# Editing an antibody Fv against HyaF

The surface covered by the binder lay on hydrogenase-1 operon protein HyaF from Candidatus Kryptonia. It ran from a group of β-strands bearing both nonpolar and charged side chains, across several loops, to helical segments rich in glutamate and aspartate. All structures and effects on binding described here were computational predictions, not measurements.

Target sequence: MQPDLMNAVFLLSEIKHALVDLKNEGKKKVINLSNFPLSNDEARFIDEKLGRGNVKIIYEGTELTVWQETGISGVWWGEYRNSNGKVILRTIEITFYPELAMSQIEDIEEGIDKLDEILKDLKGV

Starting Fv: VH: EVKLVESGGGLVKPGGSLKLSCTASGIDFSKSRMSWVRQIPEKRLEWVASIWTSGKGFYPDSVKGRFTISRDNVRNILYLQMSSLRSEDTALYYCARGRRFDYWGQGTLVTVSS VL: DIVMTQAAFSNPVTLGTSASISCRSTKSLLQNGAWPRLYWYLQKPGQSPQLLIYQNLIRASGVPDRFSSSGSGTDFTLRISRVEAEDVGVYYCAQGLEYPYTFGGGTKLEIK

The predicted pose of the binder on its target:
């Protein structure tokens, strides 16, 4: 193992282990890239080896978040920005789809209540 | 430049009532969940109420049945109607935005004392 | 209800060194995922609470990168590298997994 790629190899190994756990147990994982001291060469190497898949998910709230599936199914880039547009977190997320992009049950319940209000207003007209 | 400003706090006797207001600017109020959180000085924070954009309110057991959260989406005002006040309701009351409480007002003091 | 537990005081720290603040929950905050529903707030003297970190990993707008949080489903640590005088205050953890939303008792950060 070349010393200049050591952290990249450790990261790829962690990703592989997480994919095995996802396949066998449905276990999801988020890797905080701020905890991996990657050189510029190592970051380019990881980007090339993971590649780019066909799915991108964008959260367009006050804070912009982008998830891009890599060329390896179940492995996603995550890029979290603050309200000023500065990147504050980069992740690799091992999952079927990004957890934070999902509608939660509580949000769906709120949506049902909202539709009930809309329907009541239309009846009252 | 989000700004949340609470008002309506004051001194009230046990068993009394008080209505708090929170005026919001710099946010899309009608699309935001809103909450009230209270703090006894130098003590823990306690969630008091949340309201969905639909107007549905939620409460912990400590205030359920006595407090009512409501909102005016036209004027961007959050309310907390408090009834049957007890001495343990004495606290600084903050309004806070969203699921994360990412913005807080300055608080309005409610003192319940005989 | 989920109980959030913090020590009332951290060990006093020297300016420019690191501090750590612990938080524990009585229930896993992960609930079928990899993102703990854990929040950190700072209340500086005489101020309202301010959000520092949400979902355990994501810093709120305006929060310096010397603040970070790590942890398992029930055990969490806020780390402050290169502590500055403006970091003085009380740090609260909180859970947003289920009602009632609950806060820890707060940990006061003190400078030597």

Binder residues carry the prefix H: (heavy chain) or L: (light chain), and unprefixed residues belong to the target. Numbering is sequential along each chain and follows no antibody scheme. Each variant was made from, and compared with, the best design so far, termed the baseline.

## H:S54T

Predicted binding went up with H:S54T in CDR-H2. The starting Fv could not be placed reliably on the target, so the serine's contacts were unknown. H:Thr54 hydrogen-bonded to Asp113 and rested against both it and Lys114. Threonine keeps the hydroxyl and adds a methyl group, which may have improved the fit to this helix. The edit was carried forward.

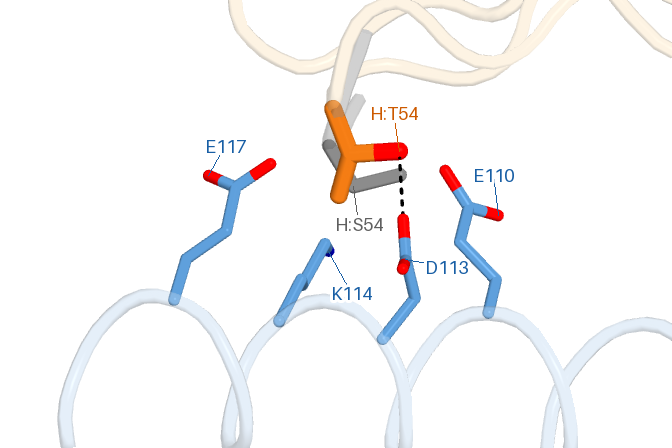
H:S54T beside Glu110, Asp113, Lys114 and Glu117, with the old side chain gray, the new one orange and target residues blue. In every panel, a dashed line is a polar contact in that particular model; the text goes by what most predictions agree on, which may be fewer bonds.

## L:L57I

With L:L57I in CDR-L2, the binder was predicted to underperform the baseline. L:Leu57 had only grazed Val30, Asn32 and Leu89 on the strands, and the isoleucine variant had no dependable binding mode. Branching closer to the backbone may have suited this patch poorly. Leucine was retained.

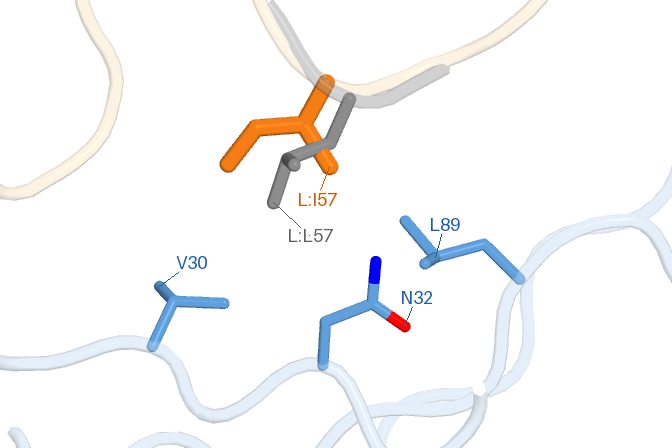
L:L57I beside Val30, Asn32 and Leu89.

## L:A34K

According to the model, L:A34K in CDR-L1 probably impaired recognition severely. L:Ala34 had lain against Lys28, Lys29 and Val30, with its backbone hydrogen-bonded to Glu99. The variant could not be positioned with confidence, plausibly because it brought a positive charge close to the target's lysines. It was discarded.

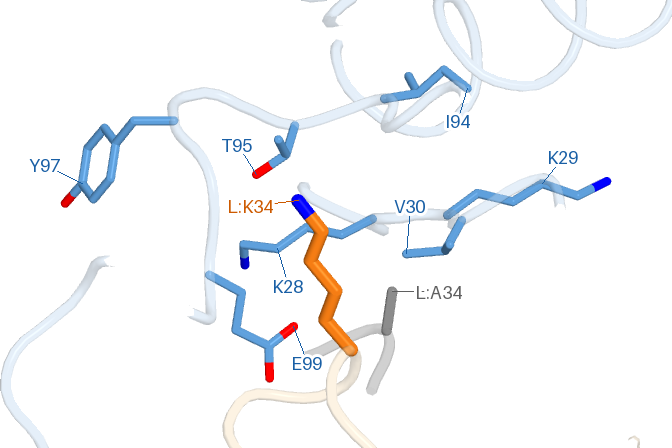
L:A34K laid onto the earlier design's pose, near Lys28, Lys29, Val30 and Glu99.

## L:A34Y and L:W35F

Computed binding rose when L:A34Y and L:W35F were made together. L:Tyr34 kept the alanine's contacts, extended to Glu93 and Thr95, and added hydrogen bonds to Glu93 and the backbone of Glu99. L:Phe35 preserved the tryptophan's contacts with Tyr80, Glu99 and Leu100, including its backbone hydrogen bond to Glu99, but gave up Val30, Leu89 and Glu93. Nearby, the backbone of L:Asn32 lost a hydrogen bond to Lys28.

The tyrosine's new bonds may have outweighed these losses, although the edits were not separated. Both entered the baseline.

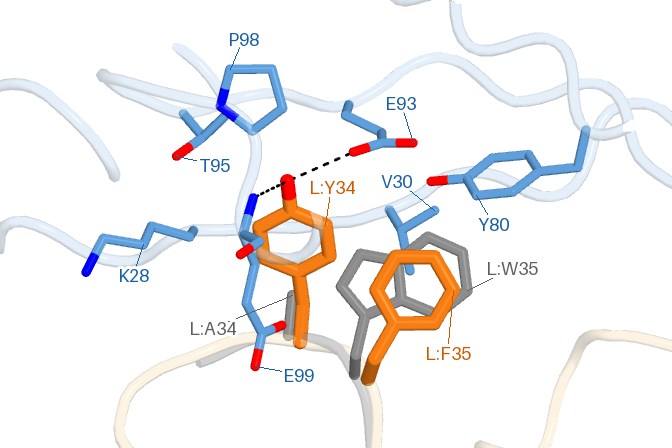
L:A34Y and L:W35F among Lys28, Val30, Tyr80, Glu93, Thr95 and Glu99.

## L:F35W and L:R37G

Carrying L:F35W and L:R37G, the binder was expected to fall far short of the baseline. L:Phe35 had touched Tyr80, Glu99 and Leu100, while L:Arg37 had formed a salt bridge with Glu99 and a hydrogen bond to Gln104. No trustworthy pose remained. Glycine could supply neither of the arginine's side-chain interactions, and the restored tryptophan may also have crowded L:Tyr34. Neither edit was kept.

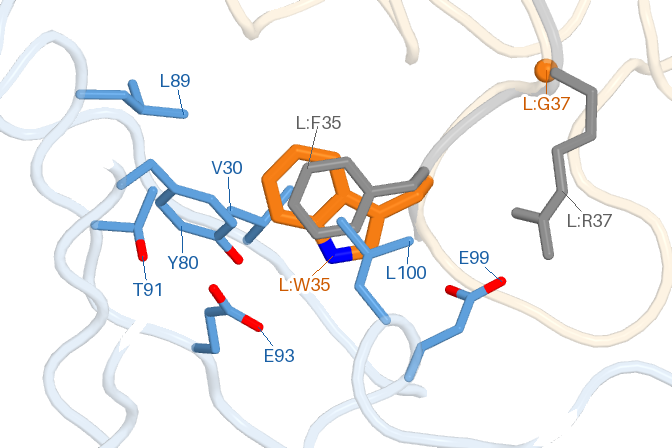
L:F35W and L:R37G near Tyr80, Leu89, Glu93, Glu99 and Leu100.

## L:L57M and L:Y99R

The model indicated that L:L57M with L:Y99R probably enhanced recognition. L:Met57 settled against Val30, Asn32 and Leu89, which leucine had scarcely reached. In CDR-L3, L:Arg99 formed a salt bridge with Glu106, replacing the tyrosine's hydrogen bond and packing there. A longer, flexible side chain on the strands and a complementary charge on the helix could each have contributed. Both edits were adopted.

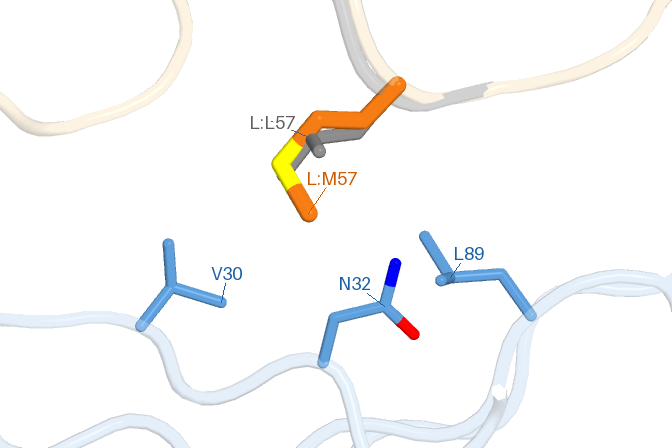
L:L57M beside Val30, Asn32 and Leu89.

## H:W52R and H:R100Y

Predicted binding went down with H:W52R and H:R100Y. In CDR-H2, H:Trp52 had spanned Glu106, Glu109, Glu110 and Asp113 and hydrogen-bonded to Glu106. Arginine made a salt bridge with Glu109 but covered only that residue and Glu110. In CDR-H3, H:Arg100 had paired with Glu63, whereas tyrosine found no stable partner. Either loss could have explained the decline, and the baseline stood.

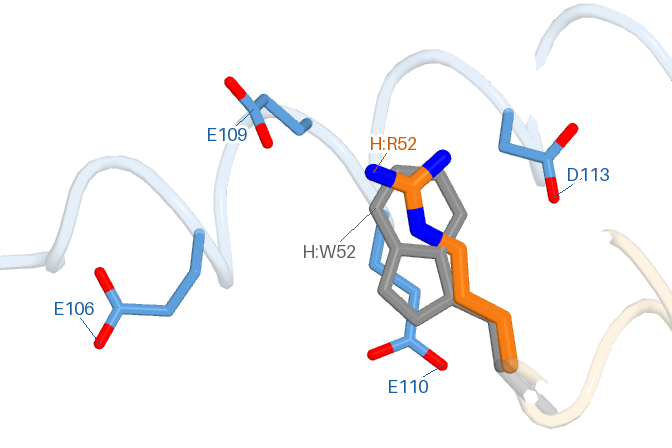
H:W52R beside Glu106, Glu109, Glu110 and Asp113.

## L:Y34S and L:F35Y

With L:Y34S and L:F35Y in place, the modelled binder appeared much weaker than the baseline, and its placement became uncertain. Serine was probably too short to reproduce the hydrogen bond from L:Tyr34 to Glu93 or the ring's broad packing. The hydroxyl added to L:Phe35 may also have been unfavorable near Leu100. The pair was rejected.

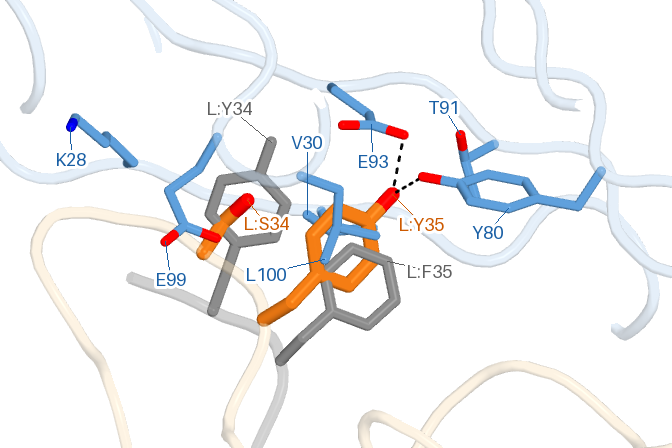
L:Y34S and L:F35Y among Lys28, Val30, Tyr80, Glu93, Glu99 and Leu100.

## H:W52R and L:R37K

By the model's estimate, H:W52R with L:R37K probably impaired recognition. H:Arg52 formed salt bridges with Glu109 and Asp113 but lacked the tryptophan's hold on Glu106. Alongside it, H:Thr53 gained packing against Glu110, while H:Thr54 lost its hydrogen bond to Asp113. L:Lys37 maintained the salt bridge with Glu99 but not the arginine's bond to Gln104. The added charge pairing apparently did not compensate for the lost hydrogen bonds and ring contact. Both edits were dropped.

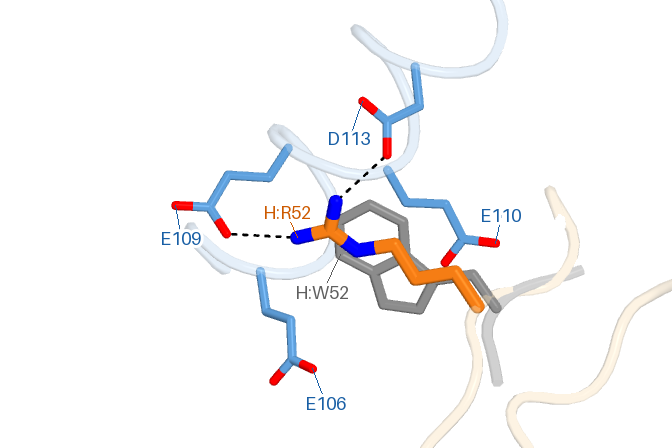
H:W52R with Glu106, Glu109, Glu110 and Asp113.

## H:W52K and H:R99F

Computed binding fell steeply with H:W52K and H:R99F. H:Lys52 exchanged the tryptophan's broad contact for a salt bridge with Asp113. In CDR-H3, H:Phe99 leaned against Glu106, whereas arginine had paired with Asp107. Also lost were the salt bridge from H:Arg33 to Glu106 and the hydrogen bonds from the H:Thr53 backbone to Glu110 and from H:Thr54 to Asp113. The heavy chain's wider grip on the helix seemed to have loosened, and the variant was set aside.

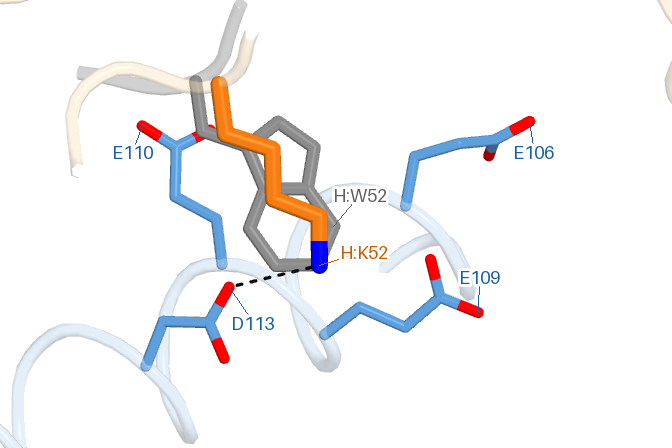
H:W52K beside Glu106, Glu109, Glu110 and Asp113.

## L:G33S and L:Y34T

The binder bearing L:G33S and L:Y34T was predicted to trail the baseline by a wide margin. L:Gly33 had merely brushed Glu99, while L:Tyr34 had hydrogen-bonded to both Glu93 and Glu99. With no reliable complex, the cause could only be inferred: threonine lacked the tyrosine's reach, and replacing glycine may have constrained the loop. The baseline was unchanged.

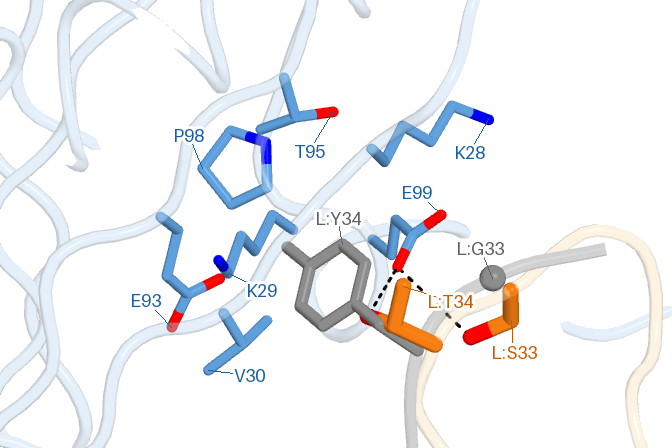
L:G33S and L:Y34T near Lys28, Val30, Glu93, Thr95 and Glu99.

## L:Y34Q

In the model, L:Y34Q alone probably weakened recognition greatly. Glutamine touched Lys28, Lys29 and Val30 and kept its backbone bond to Glu99, much as alanine had. It lost the tyrosine's contact with Thr95 and its hydrogen bonds to Glu93 and the Glu99 backbone. L:Phe35 picked up Val30 and Glu93, while L:Met57 parted from Asn32. This single edit isolated the tyrosine's value and suggested that a flexible amide could not replace a rigid ring bearing a hydroxyl. Tyrosine stayed.

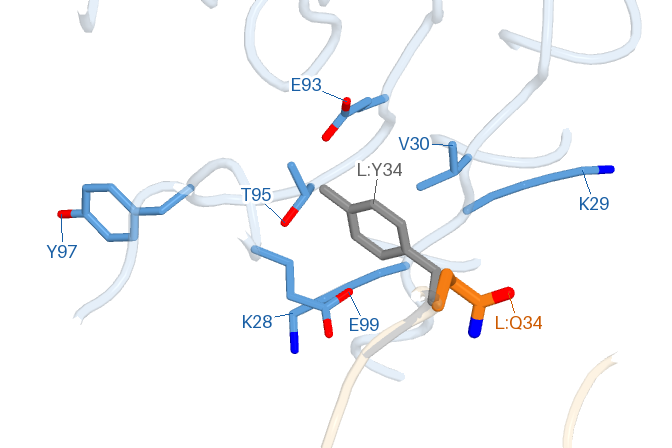
L:Y34Q among Lys28, Lys29, Val30, Glu93, Thr95 and Glu99.

## H:R100A and L:Y34T

Predicted binding dropped sharply with H:R100A and L:Y34T, and no convincing pose emerged. Alanine removed the charge that had paired with Glu63, and threonine removed the ring that had reached Glu93 and Thr95. The earlier sensitivity of L:Tyr34 made its loss a likely contributor, although the effects could not be apportioned. Neither edit was retained.

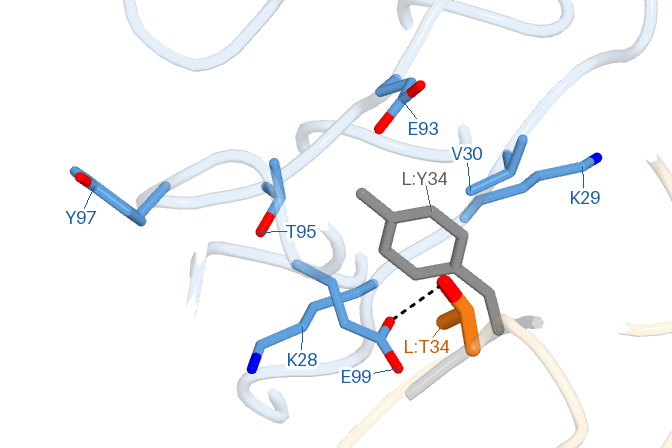
L:Y34T among Lys28, Lys29, Val30, Glu93, Thr95 and Glu99.

## H:T53A and H:R100N

With H:T53A and H:R100N, the binder was expected to underperform the baseline. H:Ala53 kept the backbone hydrogen bond to Glu110 but lacked the one made by the threonine hydroxyl. H:Asn100, shorter than arginine and neutral, made no lasting contact in place of the salt bridge with Glu63. Each edit thus removed a polar interaction that may have mattered, and both were discarded.

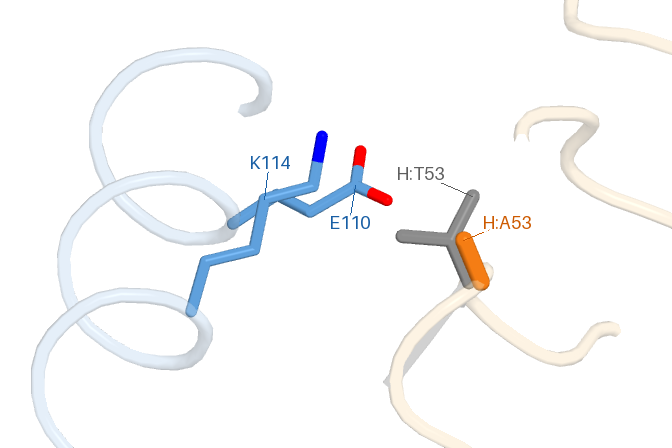
H:T53A beside Glu110 and Lys114.

## H:K56R and L:I58L

The model suggested that H:K56R with L:I58L probably improved recognition. In CDR-H2, H:Arg56 only skimmed Asp113, as lysine had. In CDR-L2, L:Ile58 had contacted Tyr80, whereas leucine also reached Ile88 and Leu89, and L:Phe35 gained contact with Leu89. These changes pointed to fuller nonpolar packing on the strands, though neither edit was tested alone. Both were carried forward.

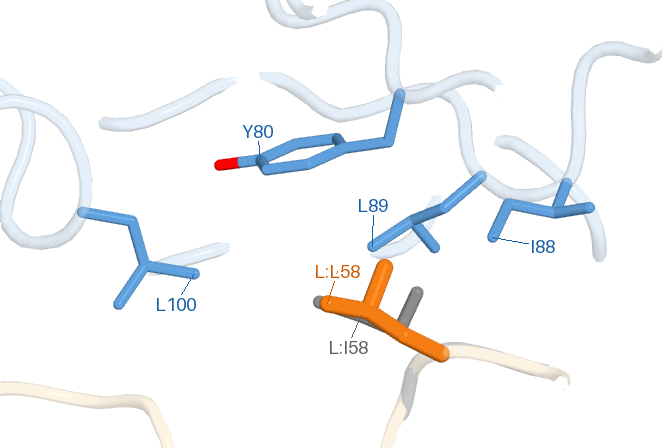
L:I58L beside Tyr80, Ile88, Leu89 and Leu100.

## The resulting design and the target's preferences

The best design combined H:S54T, H:K56R, L:A34Y, L:W35F, L:L57M, L:I58L and L:Y99R. Its predicted binding was far better than that of the starting Fv, and its interface was modelled with confidence.

Final Fv: VH: EVKLVESGGGLVKPGGSLKLSCTASGIDFSKSRMSWVRQIPEKRLEWVASIWTTGRGFYPDSVKGRFTISRDNVRNILYLQMSSLRSEDTALYYCARGRRFDYWGQGTLVTVSS VL: DIVMTQAAFSNPVTLGTSASISCRSTKSLLQNGYFPRLYWYLQKPGQSPQLLIYQNMLRASGVPDRFSSSGSGTDFTLRISRVEAEDVGVYYCAQGLERPYTFGGGTKLEIK

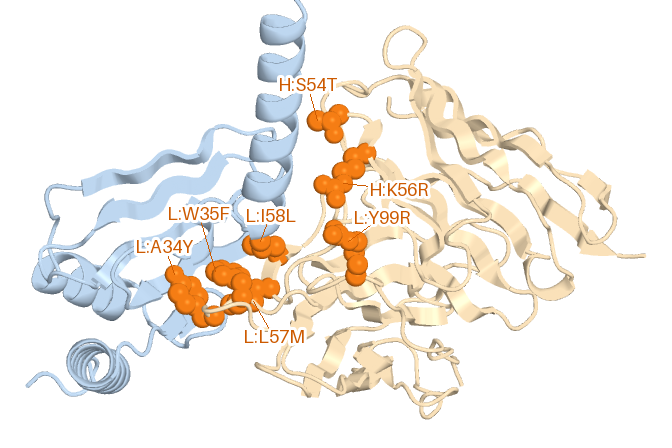
The whole final complex, with the target pale blue, the binder pale orange and side chains that differ from the start as orange spheres.

Against the target's acidic residues, the predictions favored arginine: H:Arg33 for Glu106, Asp107 and Glu110, H:Arg99 for Asp107, L:Arg99 for Glu106, H:Arg100 for Glu63, and L:Arg37 for Glu99. They also favored neutral hydrogen-bond donors along the helix, namely the broad ring of H:Trp52 and the hydroxyls of H:Thr53, H:Thr54 and L:Tyr101.

On the strands, the best-supported preference was for L:Tyr34, which combined aromatic packing with hydrogen bonds to Glu93 and Glu99. Nonpolar L:Phe35, L:Met57 and L:Leu58 covered the patch formed by Val30, Tyr80, Ile88, Leu89 and Leu100.

Single edits argued against lysine or glutamine at L:34 and isoleucine at L:57. With the lesser certainty of paired edits, the predictions also disfavored small polar residues at L:34, removing the salt-bridging arginines, and trading H:Trp52 for a positive charge, even on so acidic a surface.